# Shaping a nanobody against a virion associated protein

A single tyrosine is the only aromatic residue in this site on the target, a virion associated protein. Around it lies a surface made mostly of β-strands and rich in alanine, glycine and threonine. The binder is a nanobody (VHH) of 119 residues. All structures and binding outcomes described here are computed, and none has been measured.

Target sequence: MLGIVQKTATEQLDYDIDFARWMPDGDVLQGAGVAITPDDGTLASPAYEIDGTVVKVWLAGGTAGASYNVDVTVATAAGRIKETCFKIRVRSC

Starting nanobody: EVQLVESGGGLVQAGGSLRLSCAASGFTFSKSDMGWYRQAPGKQRVVVASISFSGYTTYANSVKGRFTISRDNAKNTVYLQMNSLKPEDTAVYYCARYIITRGYKYLSWGQGTQVTVSS

In silico complex, binder last:
């Protein structure tokens, strides 16, 4: 659980989310999607990666002084869908 | 409108190879996650391989080491290279686009291409 995290506007950082708790044996992650609110055109997710039950979300940019909600949704091969959210504050160094 | 057109299927002997292609239009391909599914007769359609918009790939365990998914964003095309084919790989293969966002998953499908592997 990430809750609230921070970065500077110039940093590009990865954030790991482990979905193992709600996945039964035999299911696997199929894909993920990242949505950012508000969409001011500055904070973006250039990539995501999956390793087992862990999704690594990359975040880049953002406006110093702004806060964003980051929605990470995953889908599994068995058809399960899980949504999780965390907040990111973009700060001056 | 989303259009996905598969090609490259056919009849092949076990141990052989095929390369499937999927030409895509009607959406921003370079920002879309893509995949290949297959459906054997009387069975559910299941995922074979996926490739993220950034190029990250995943595979079903039954095809790891034999199949390779790739994409060419300049040609709006996704590929599936299938090597060491087995009769169990016989199915209709479907190209798919995924949108996964804000608690939902949306799929668009092509019409499919038949792959038949004879023993």
């Amino acid at each position: 659980m990430l809750g609230i995290v921070q970065k500077t506007a110039t940093e590009q950082l990865d954030y790991d989310i482990d979905f193992a708790r709600w996945m039964p044996d035999g299911d696997v992650l199929q894909g993920a999607g990242v949505a950012i609110t508000p969409d001011d055109g500055t904070l973006a997710s250039p990539a995501y990666e999956i390793d087992g039950t862990v999704v690594k979300v990359w975040l880049a940019g953002g406006t110093a002084g702004a806060s964003y909600n980051v929605d990470v949704t995953v889908a599994t091969a068995a058809g399960r869908i899980k949504e999780t959210c965390f907040k990111i504050r973009v700060r001056s160094c | 409108e989303v259009q996905l057109v598969e090609s490259g299927g056919g009849l092949v002997q076990a141990g052989g190879s095929l390369r499937l292609s999927c030409a895509a239009s009607g959406f921003t391909f370079s920002k879309s996650d893509m995949g290949w599914y297959r459906q054997a007769p009387g069975k559910q359609r299941v995922v074979v391989a996926s490739i993220s918009f950034s190029g990250y790939t995943t595979y079903a365990n039954s095809v790891k080491g034999r199949f390779t998914i790739s994409r060419d964003n300049a040609k709006n095309t996704v590929y599936l290279q299938m090597n060491s084919l087995k009769p169990e790989d016989t199915a209709v293969y479907y190209c798919a686009r995924y949108i996964i966002t804000r608690g939902y998953k949306y799929l668009s499908w092509g019409q499919g291409t038949q792959v038949t592997v004879s023993s």

Numbering runs sequentially along each chain and follows no antibody scheme. Target residues are marked as such, and all others belong to the binder. Each variant is made from, and compared with, the best design so far, called the parent.

In the starting model, Asp33 of CDR1 joins Ser52 and Phe53 of CDR2 around target Tyr48. CDR3 lies along the strand carrying target Thr73, and framework Tyr37 hydrogen-bonds to target Gln30.

## CDR3 and the tip of CDR2

What does S54I/I100P/G103A do to binding?

Result: It is predicted to impair binding severely. In the parent, Ser54 rests against target Ala47, Ile100 covers target Gly31, Ala32, Gly33, Thr73 and Ala75, and the Gly103 backbone hydrogen-bonds to target Thr73 and Glu83. The variant cannot be placed reliably on the target. Proline and alanine may restrict the shape of CDR3, though the effects of the three substitutions cannot be separated.

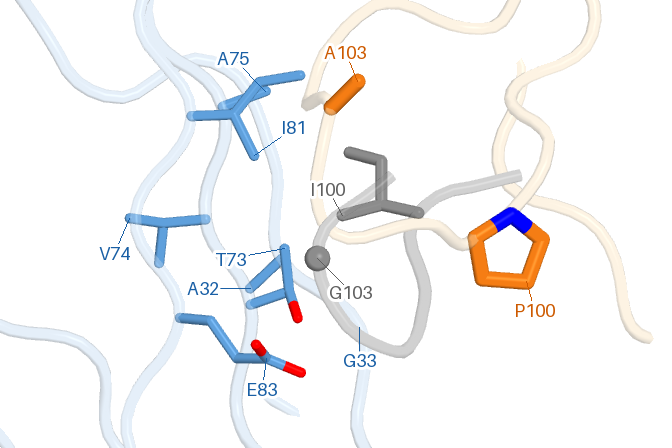
I100P/G103A laid onto the parent's pose near target Ala32, Thr73 and Glu83, with old side chains gray, new ones orange and target residues blue. Here and below, any dashes link polar atoms that lie close in one sampled model; some don't hold up in repeat predictions, and the text doesn't count them.

Does G103H/Y104T leave binding unchanged?

Result: No, predicted binding goes down sharply, and no dependable complex emerges. Histidine adds a ring where the Gly103 backbone meets the target, so crowding is plausible. Threonine replaces a tyrosine that only grazes target Thr73 and Ile81, but it may contribute too.

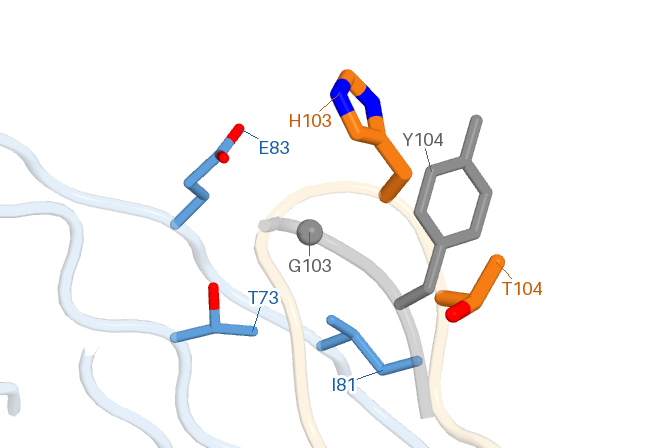
G103H/Y104T laid onto the parent's pose beside target Thr73, Ile81 and Glu83.

What happens when the binder carries F53Y/Y98A/R102Q?

Result: Binding is expected to deteriorate greatly. In the parent, Phe53 lies against target Pro46 and Tyr48, and Tyr98 in CDR3 brushes target Gln30. Arg102 stretches over target Ala35 to hydrogen-bond with target Thr37, while backbone hydrogen bonds link it to target Asp71 and Thr73. Glutamine may lack that reach, but the variant's placement is too uncertain to assign a cause.

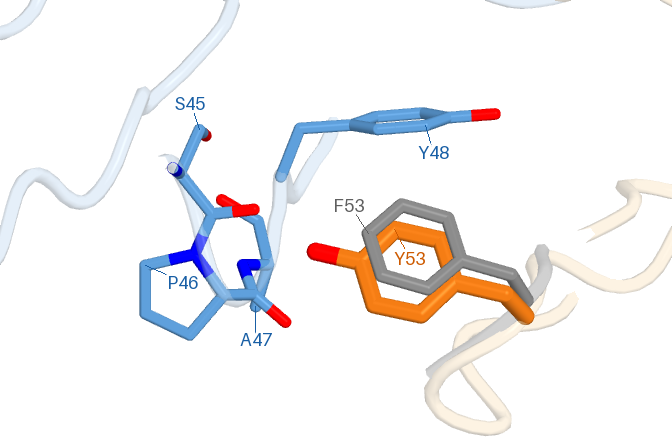
F53Y overlaid on the parent's pose near target Pro46 and Tyr48.

How does S54L/Y98F/K105R affect binding?

Result: It greatly impairs modelled binding, leaving no trustworthy pose. Leucine adds bulk where Ser54 meets target Ala47, and Phe98 lacks the tyrosine hydroxyl. In CDR3, Lys105 hydrogen-bonds to target Gln30 and leans on target Ala75, and arginine keeps its charge with a broader tip. Either enlargement could be a poor fit.

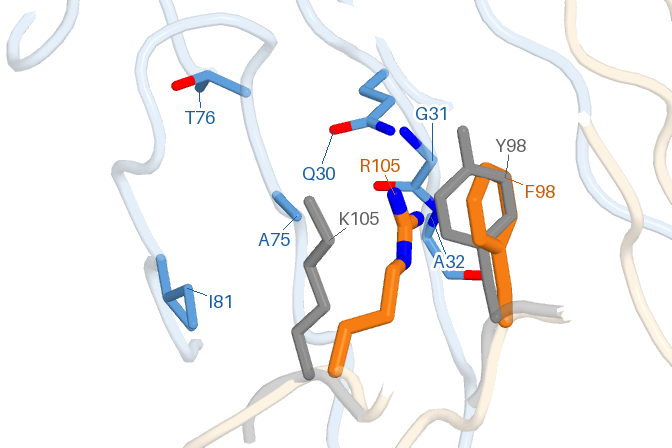
K105R/Y98F overlaid on the parent's pose near target Gln30, Ala75 and Ile81.

Is binding unchanged by L107H?

Result: Yes, predicted binding stays about the same. Neither leucine nor the more polar histidine makes a lasting target contact from this CDR3 position, which may explain the tolerance. The starting design remains the parent.

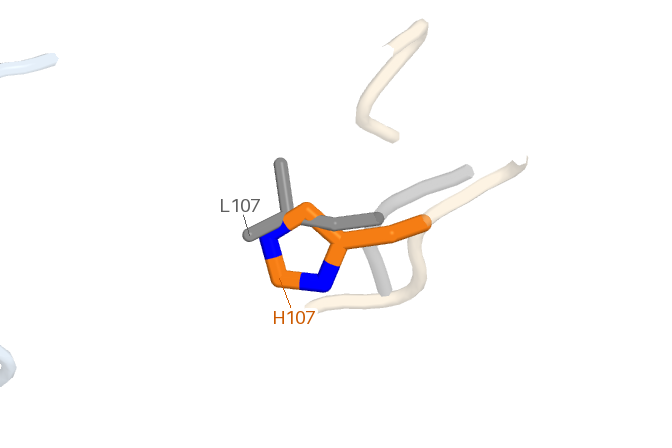
L107H, with no target residue close enough to be drawn.

## CDR1 and CDR2 around target Tyr48

What happens to binding with F53L/Y98F?

Result: Binding is predicted to improve, and this variant becomes the parent. Phe98 settles against target Gln30, which tyrosine only brushes. The smaller Leu53 keeps target Tyr48 but gives up target Pro46. Lys31, Asp33 and Tyr56 gain hydrogen bonds to the backbone of target Pro46, Ala32 and Leu29, respectively. Meanwhile Tyr37 loses its bond to target Gln30, Asp33 its packing against target Tyr48, and Tyr56 its contact with target Glu49. The interface appears to shift as a whole, and neither substitution can take sole credit.

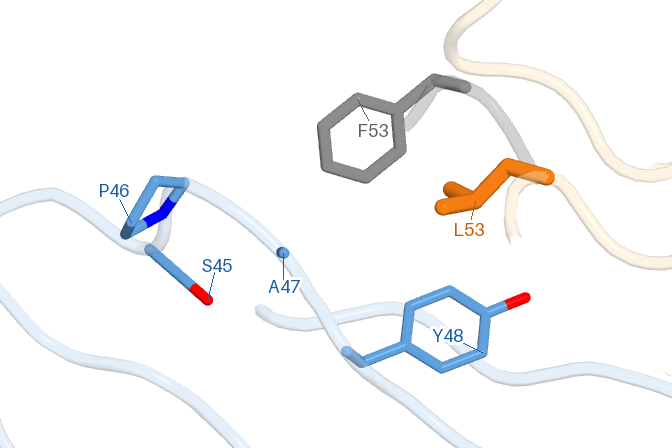
F53L beside target Pro46, Ala47 and Tyr48.

What does Y56W do to this parent?

Result: It impairs predicted binding. Tyr56 in CDR2 lies against target Leu29 and Ile50 and hydrogen-bonds to that leucine's backbone. Tryptophan instead meets target Glu49 and bonds to the backbone of target Tyr48. Framework Tyr37 and Val47 gain contacts, but Lys31 and Asp33 lose their new bonds and Leu53 leaves target Tyr48. The larger ring seems to unsettle this particular arrangement.

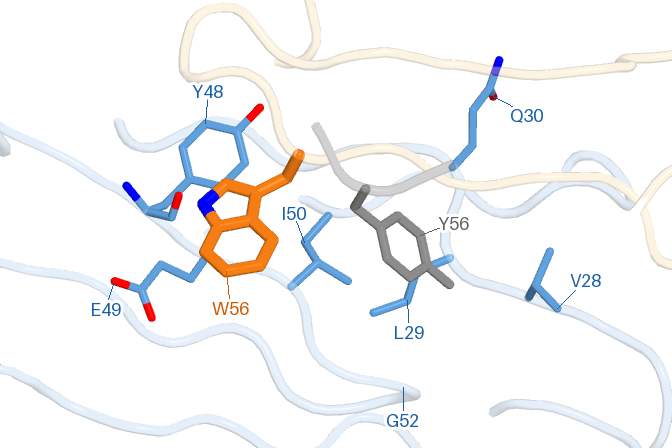
Y56W among target Leu29, Tyr48, Glu49 and Ile50.

Does Y56W/Y104D leave binding unchanged?

Result: No, computed binding falls steeply, and the binder has no reliable placement. Alongside the larger ring at position 56, a short, charged aspartate replaces the CDR3 tyrosine near target Thr73 and Ile81. The loss exceeds that of Y56W alone, suggesting that Y104D adds harm of its own.

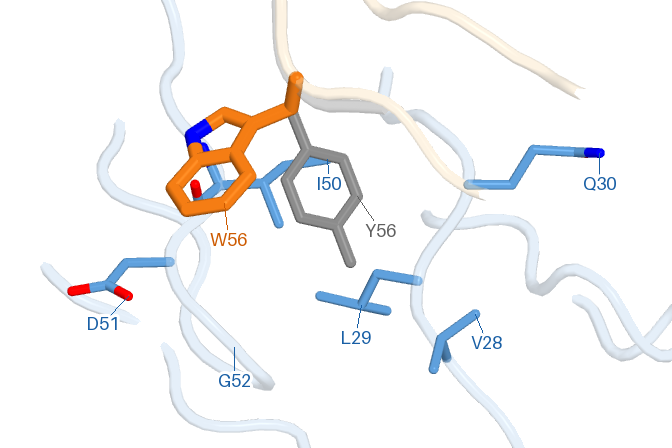
Y56W laid onto the parent's pose near target Leu29, Gln30 and Ile50.

What happens when the binder carries K31I/L53I?

Result: Binding is expected to deteriorate. Ile53 still sits against target Tyr48, but Ile31 in CDR1 has no persistent contact, whereas lysine hydrogen-bonds to the backbone of target Pro46. Losing that donor is a plausible cause, although the altered branching at position 53 may also matter.

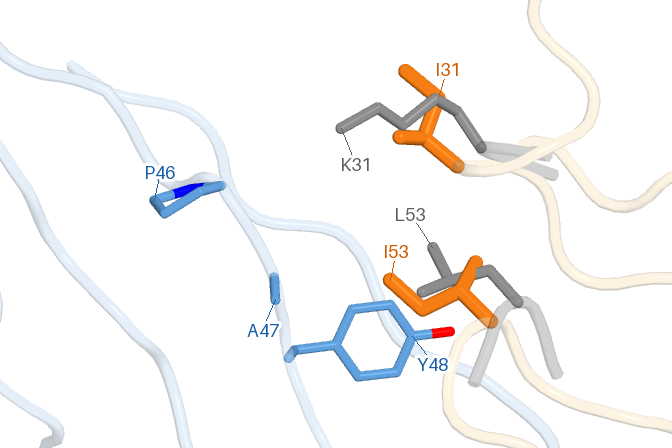
L53I/K31I beside target Pro46, Ala47 and Tyr48.

What does D33F do to binding?

Result: It severely impairs predicted binding, and no convincing complex forms. Asp33 hydrogen-bonds to target Tyr48 and the backbone of target Ala32. A phenyl ring cannot replace those bonds and is probably too large for the space.

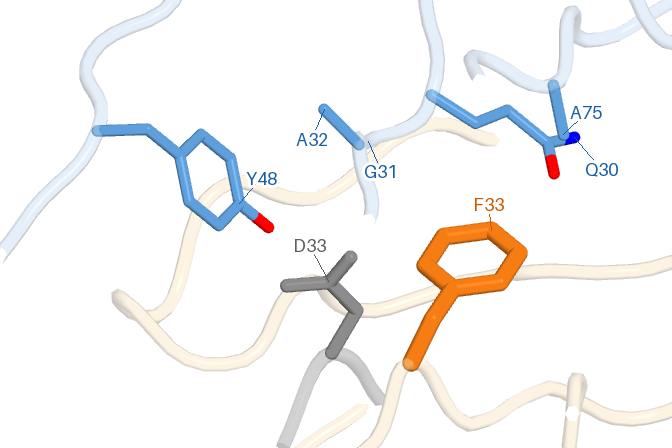
D33F near target Gln30, Ala32 and Tyr48.

## The surface around target Gln30 and Ile81

Does Y104D alone leave binding unchanged?

Result: No, modelled binding drops sharply, and the pose becomes uncertain. Tyr104 only skims target Thr73 and Ile81, so its contacts do not explain the loss. The ring may support the shape of CDR3, or a negative charge may be unwelcome here.

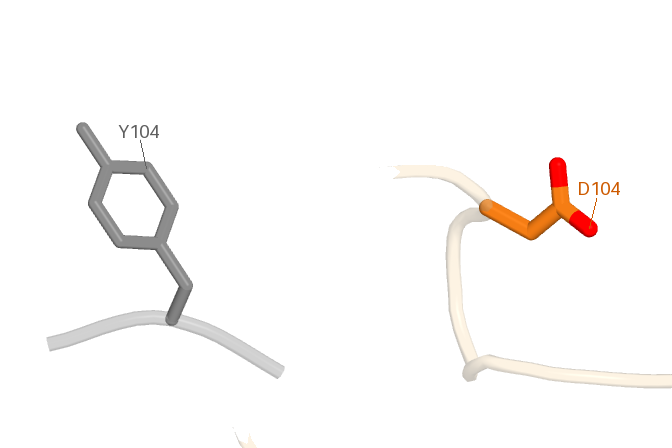
Y104D laid onto the parent's pose, with no target residue near enough to be drawn.

What happens to binding with Y56I/T58M/F98W?

Result: Binding is predicted to deteriorate greatly, with no credible placement on the target. An isoleucine side chain cannot reproduce the hydrogen bond from Tyr56 to target Leu29. Methionine and tryptophan add bulk where Thr58 in CDR2 meets target Val28 and Phe98 meets target Gln30. Any of these could be responsible.

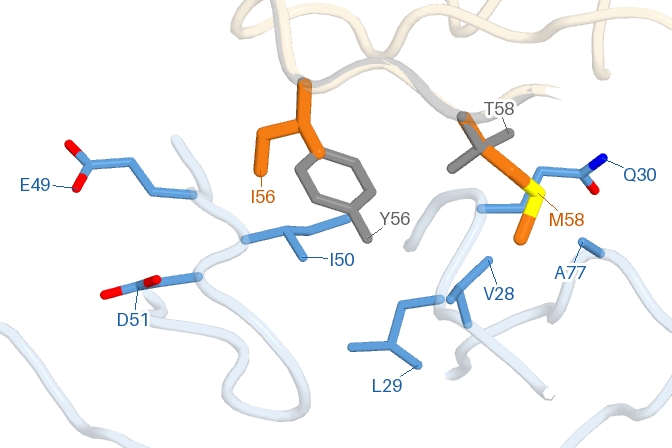
Y56I/T58M overlaid on the parent's pose near target Val28, Leu29 and Ile50.

How does K105L affect binding?

Result: It impairs computed binding. Lys105 hydrogen-bonds to target Gln30 and lies across target Ala75 and Ile81. Leucine, shorter and nonpolar, keeps only target Ile81, and Tyr56 also loses its bond to target Leu29. This parent's arrangement may depend on those polar links.

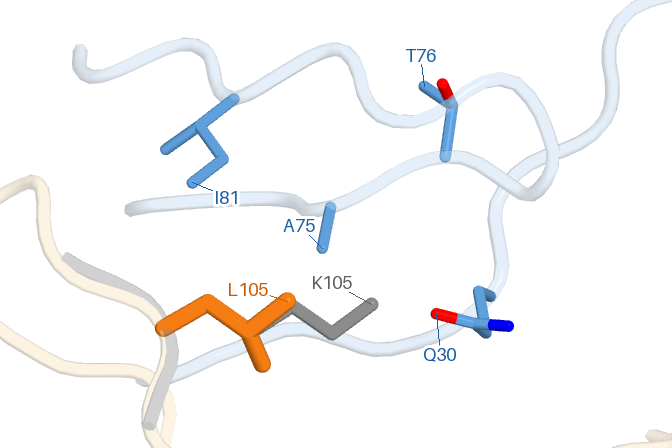
K105L beside target Gln30, Ala75 and Ile81.

Is binding unchanged by R102I/K105F?

Result: No, predicted binding goes far down, and the complex cannot be modelled with confidence. Both CDR3 positions trade a long, charged side chain for a hydrophobic one, removing the donors that reach target Thr37 and Gln30. That loss, or the bulk closer to the backbone, may dislodge the loop.

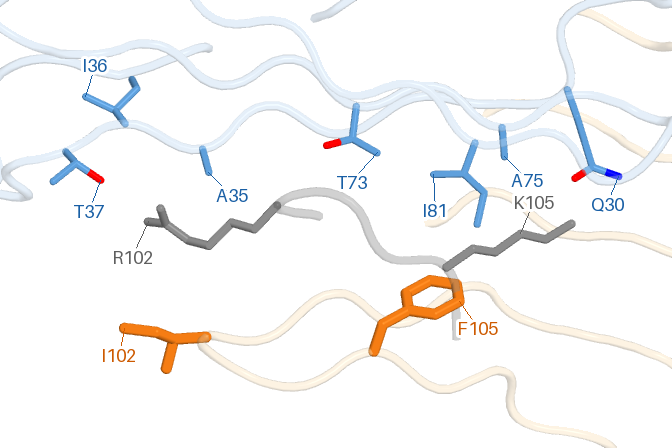
R102I/K105F laid onto the parent's pose near target Gln30, Ala35, Thr37 and Ile81.

What happens when the binder carries L53F/K105L/L107H?

Result: Binding is expected to improve, and this variant becomes the parent. The restored Phe53 spreads over target Pro46, Ala47 and Tyr48, where leucine reaches only the tyrosine. Leu105 gives up lysine's bond to target Gln30 and merely grazes target Ala75 and Ile81, while His107 has no lasting contact.

Lys31, Asp33 and Tyr56 lose the bonds to the target backbone gained with F53L/Y98F. In exchange, Asp33 again rests against target Tyr48, and Tyr37 and Val47 engage target Gln30. Since K105L alone is unfavourable and L107H is neutral in the starting design, Phe53 plausibly drives the gain, but no variant isolates it.

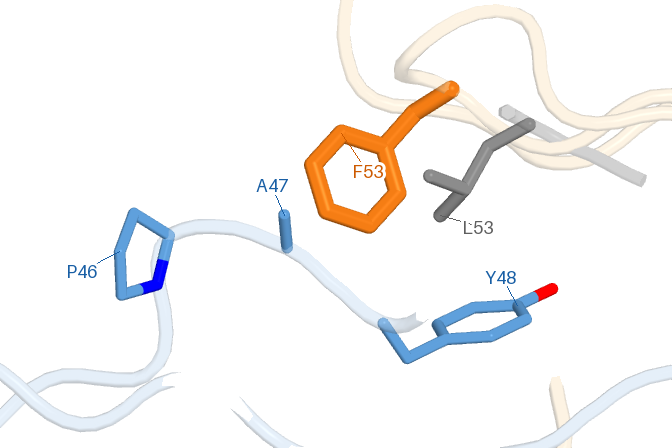
L53F beside target Pro46, Ala47 and Tyr48.

## The strands at target Ile50 and Thr73

What does Y56W do to the parent that now carries Phe53, Leu105 and His107?

Result: It enhances predicted binding and is carried forward. Like Tyr56 in this parent, Trp56 lies against target Glu49 and Ile50 and hydrogen-bonds to that isoleucine's backbone. The partners are unchanged, so the gain may come from the broader ring covering them more fully. The same substitution rearranges contacts and fares worse in the previous parent, so its value depends on its surroundings.

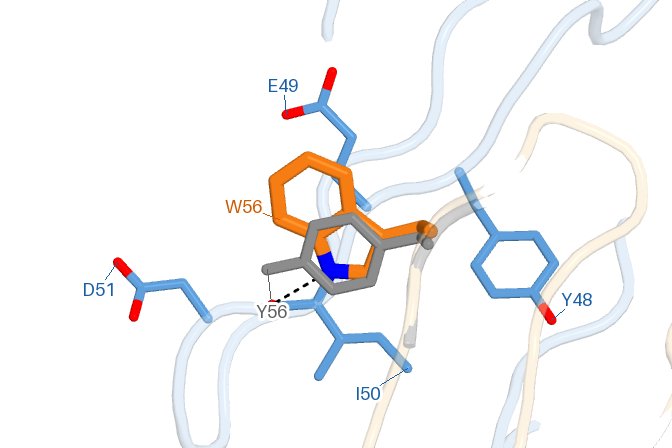
Y56W beside target Tyr48, Glu49 and Ile50.

Does G103M leave binding unchanged?

Result: No, modelled binding falls sharply. The backbone hydrogen bonds from Gly103 to target Thr73 and Glu83 vanish, and methionine makes only glancing contact with those residues and target Ile81. Arg102 gains a salt bridge to target Asp71 but loses its backbone bond to target Thr73, and framework Asn61 loses its bond to target Gly26. A side chain at position 103 probably holds the loop off the strand.

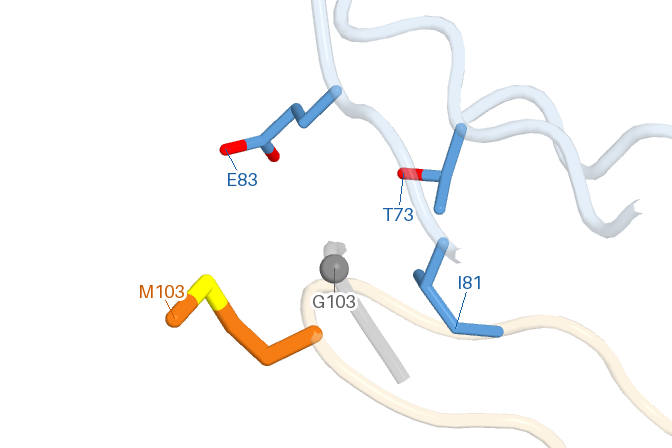
G103M beside target Thr73, Ile81 and Glu83.

What happens to binding with T58S/G103A/Y104D?

Result: Binding is predicted to deteriorate greatly. Ser58, lacking threonine's methyl group, loses contact with target Ile50 and moves its hydrogen bond from the backbone of target Gln30 to that of target Leu29. Ala103 loses glycine's backbone bonds, and Asp104 brushes target Ile81 instead of target Thr73. Arg102 again pairs with target Asp71, without rescuing the variant. The single substitutions at positions 103 and 104 make both CDR3 changes likely contributors.

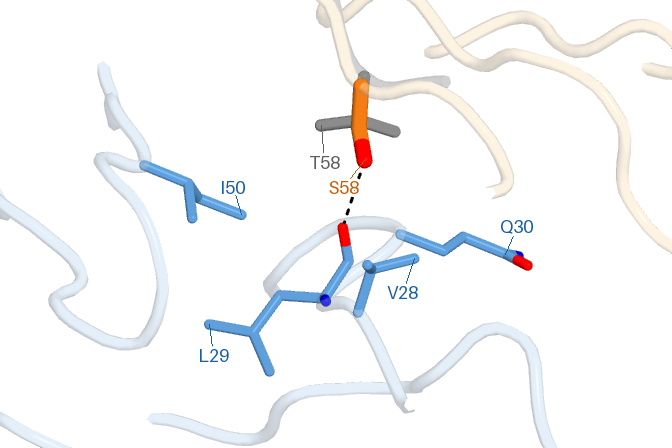
T58S near target Val28, Leu29, Gln30 and Ile50.

## The whole interface

The best design carries Y56W/Y98F/K105L/L107H, with position 53 back to its original phenylalanine. Its predicted binding is far better than that of the start, and its interface is modelled with confidence.

Final nanobody: EVQLVESGGGLVQAGGSLRLSCAASGFTFSKSDMGWYRQAPGKQRVVVASISFSGWTTYANSVKGRFTISRDNAKNTVYLQMNSLKPEDTAVYYCARFIITRGYLYHSWGQGTQVTVSS

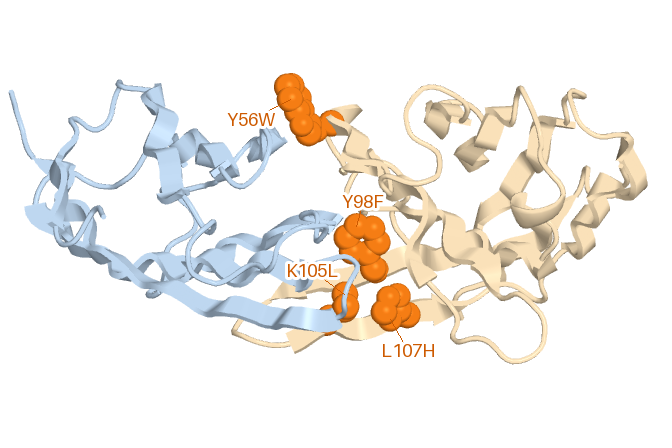
The whole final complex, with the target pale blue, the binder pale orange and the side chains that differ from the start as orange spheres.

The predictions favor a CDR3 that lies close against the target's strands. Hydrophobic Ile100 covers a patch of small residues, the long Arg102 reaches target Thr37, and Gly103 brings its backbone up to target Thr73 and Glu83. Of these positions, only 103 is tested alone.

Around target Tyr48, they favor a small hydrogen-bonding residue at position 33 and, in the best design, phenylalanine at 53. In that setting, tryptophan at 56 suits target Glu49 and Ile50. Polar Tyr37, Ser50 and Thr58 hydrogen-bond to target Gln30, with Val47 alongside. Phe98, Leu105 and His107 enter only in combinations and are not main contacts in the final model.

The changes to avoid, by these predictions, are a side chain at position 103, a bulky nonpolar ring at 33 and aspartate in place of Tyr104, however slight that tyrosine's contact appears. Choices at positions 53, 56 and 105 are best judged together, because the preferred side chain at one appears to depend on the rest of the interface.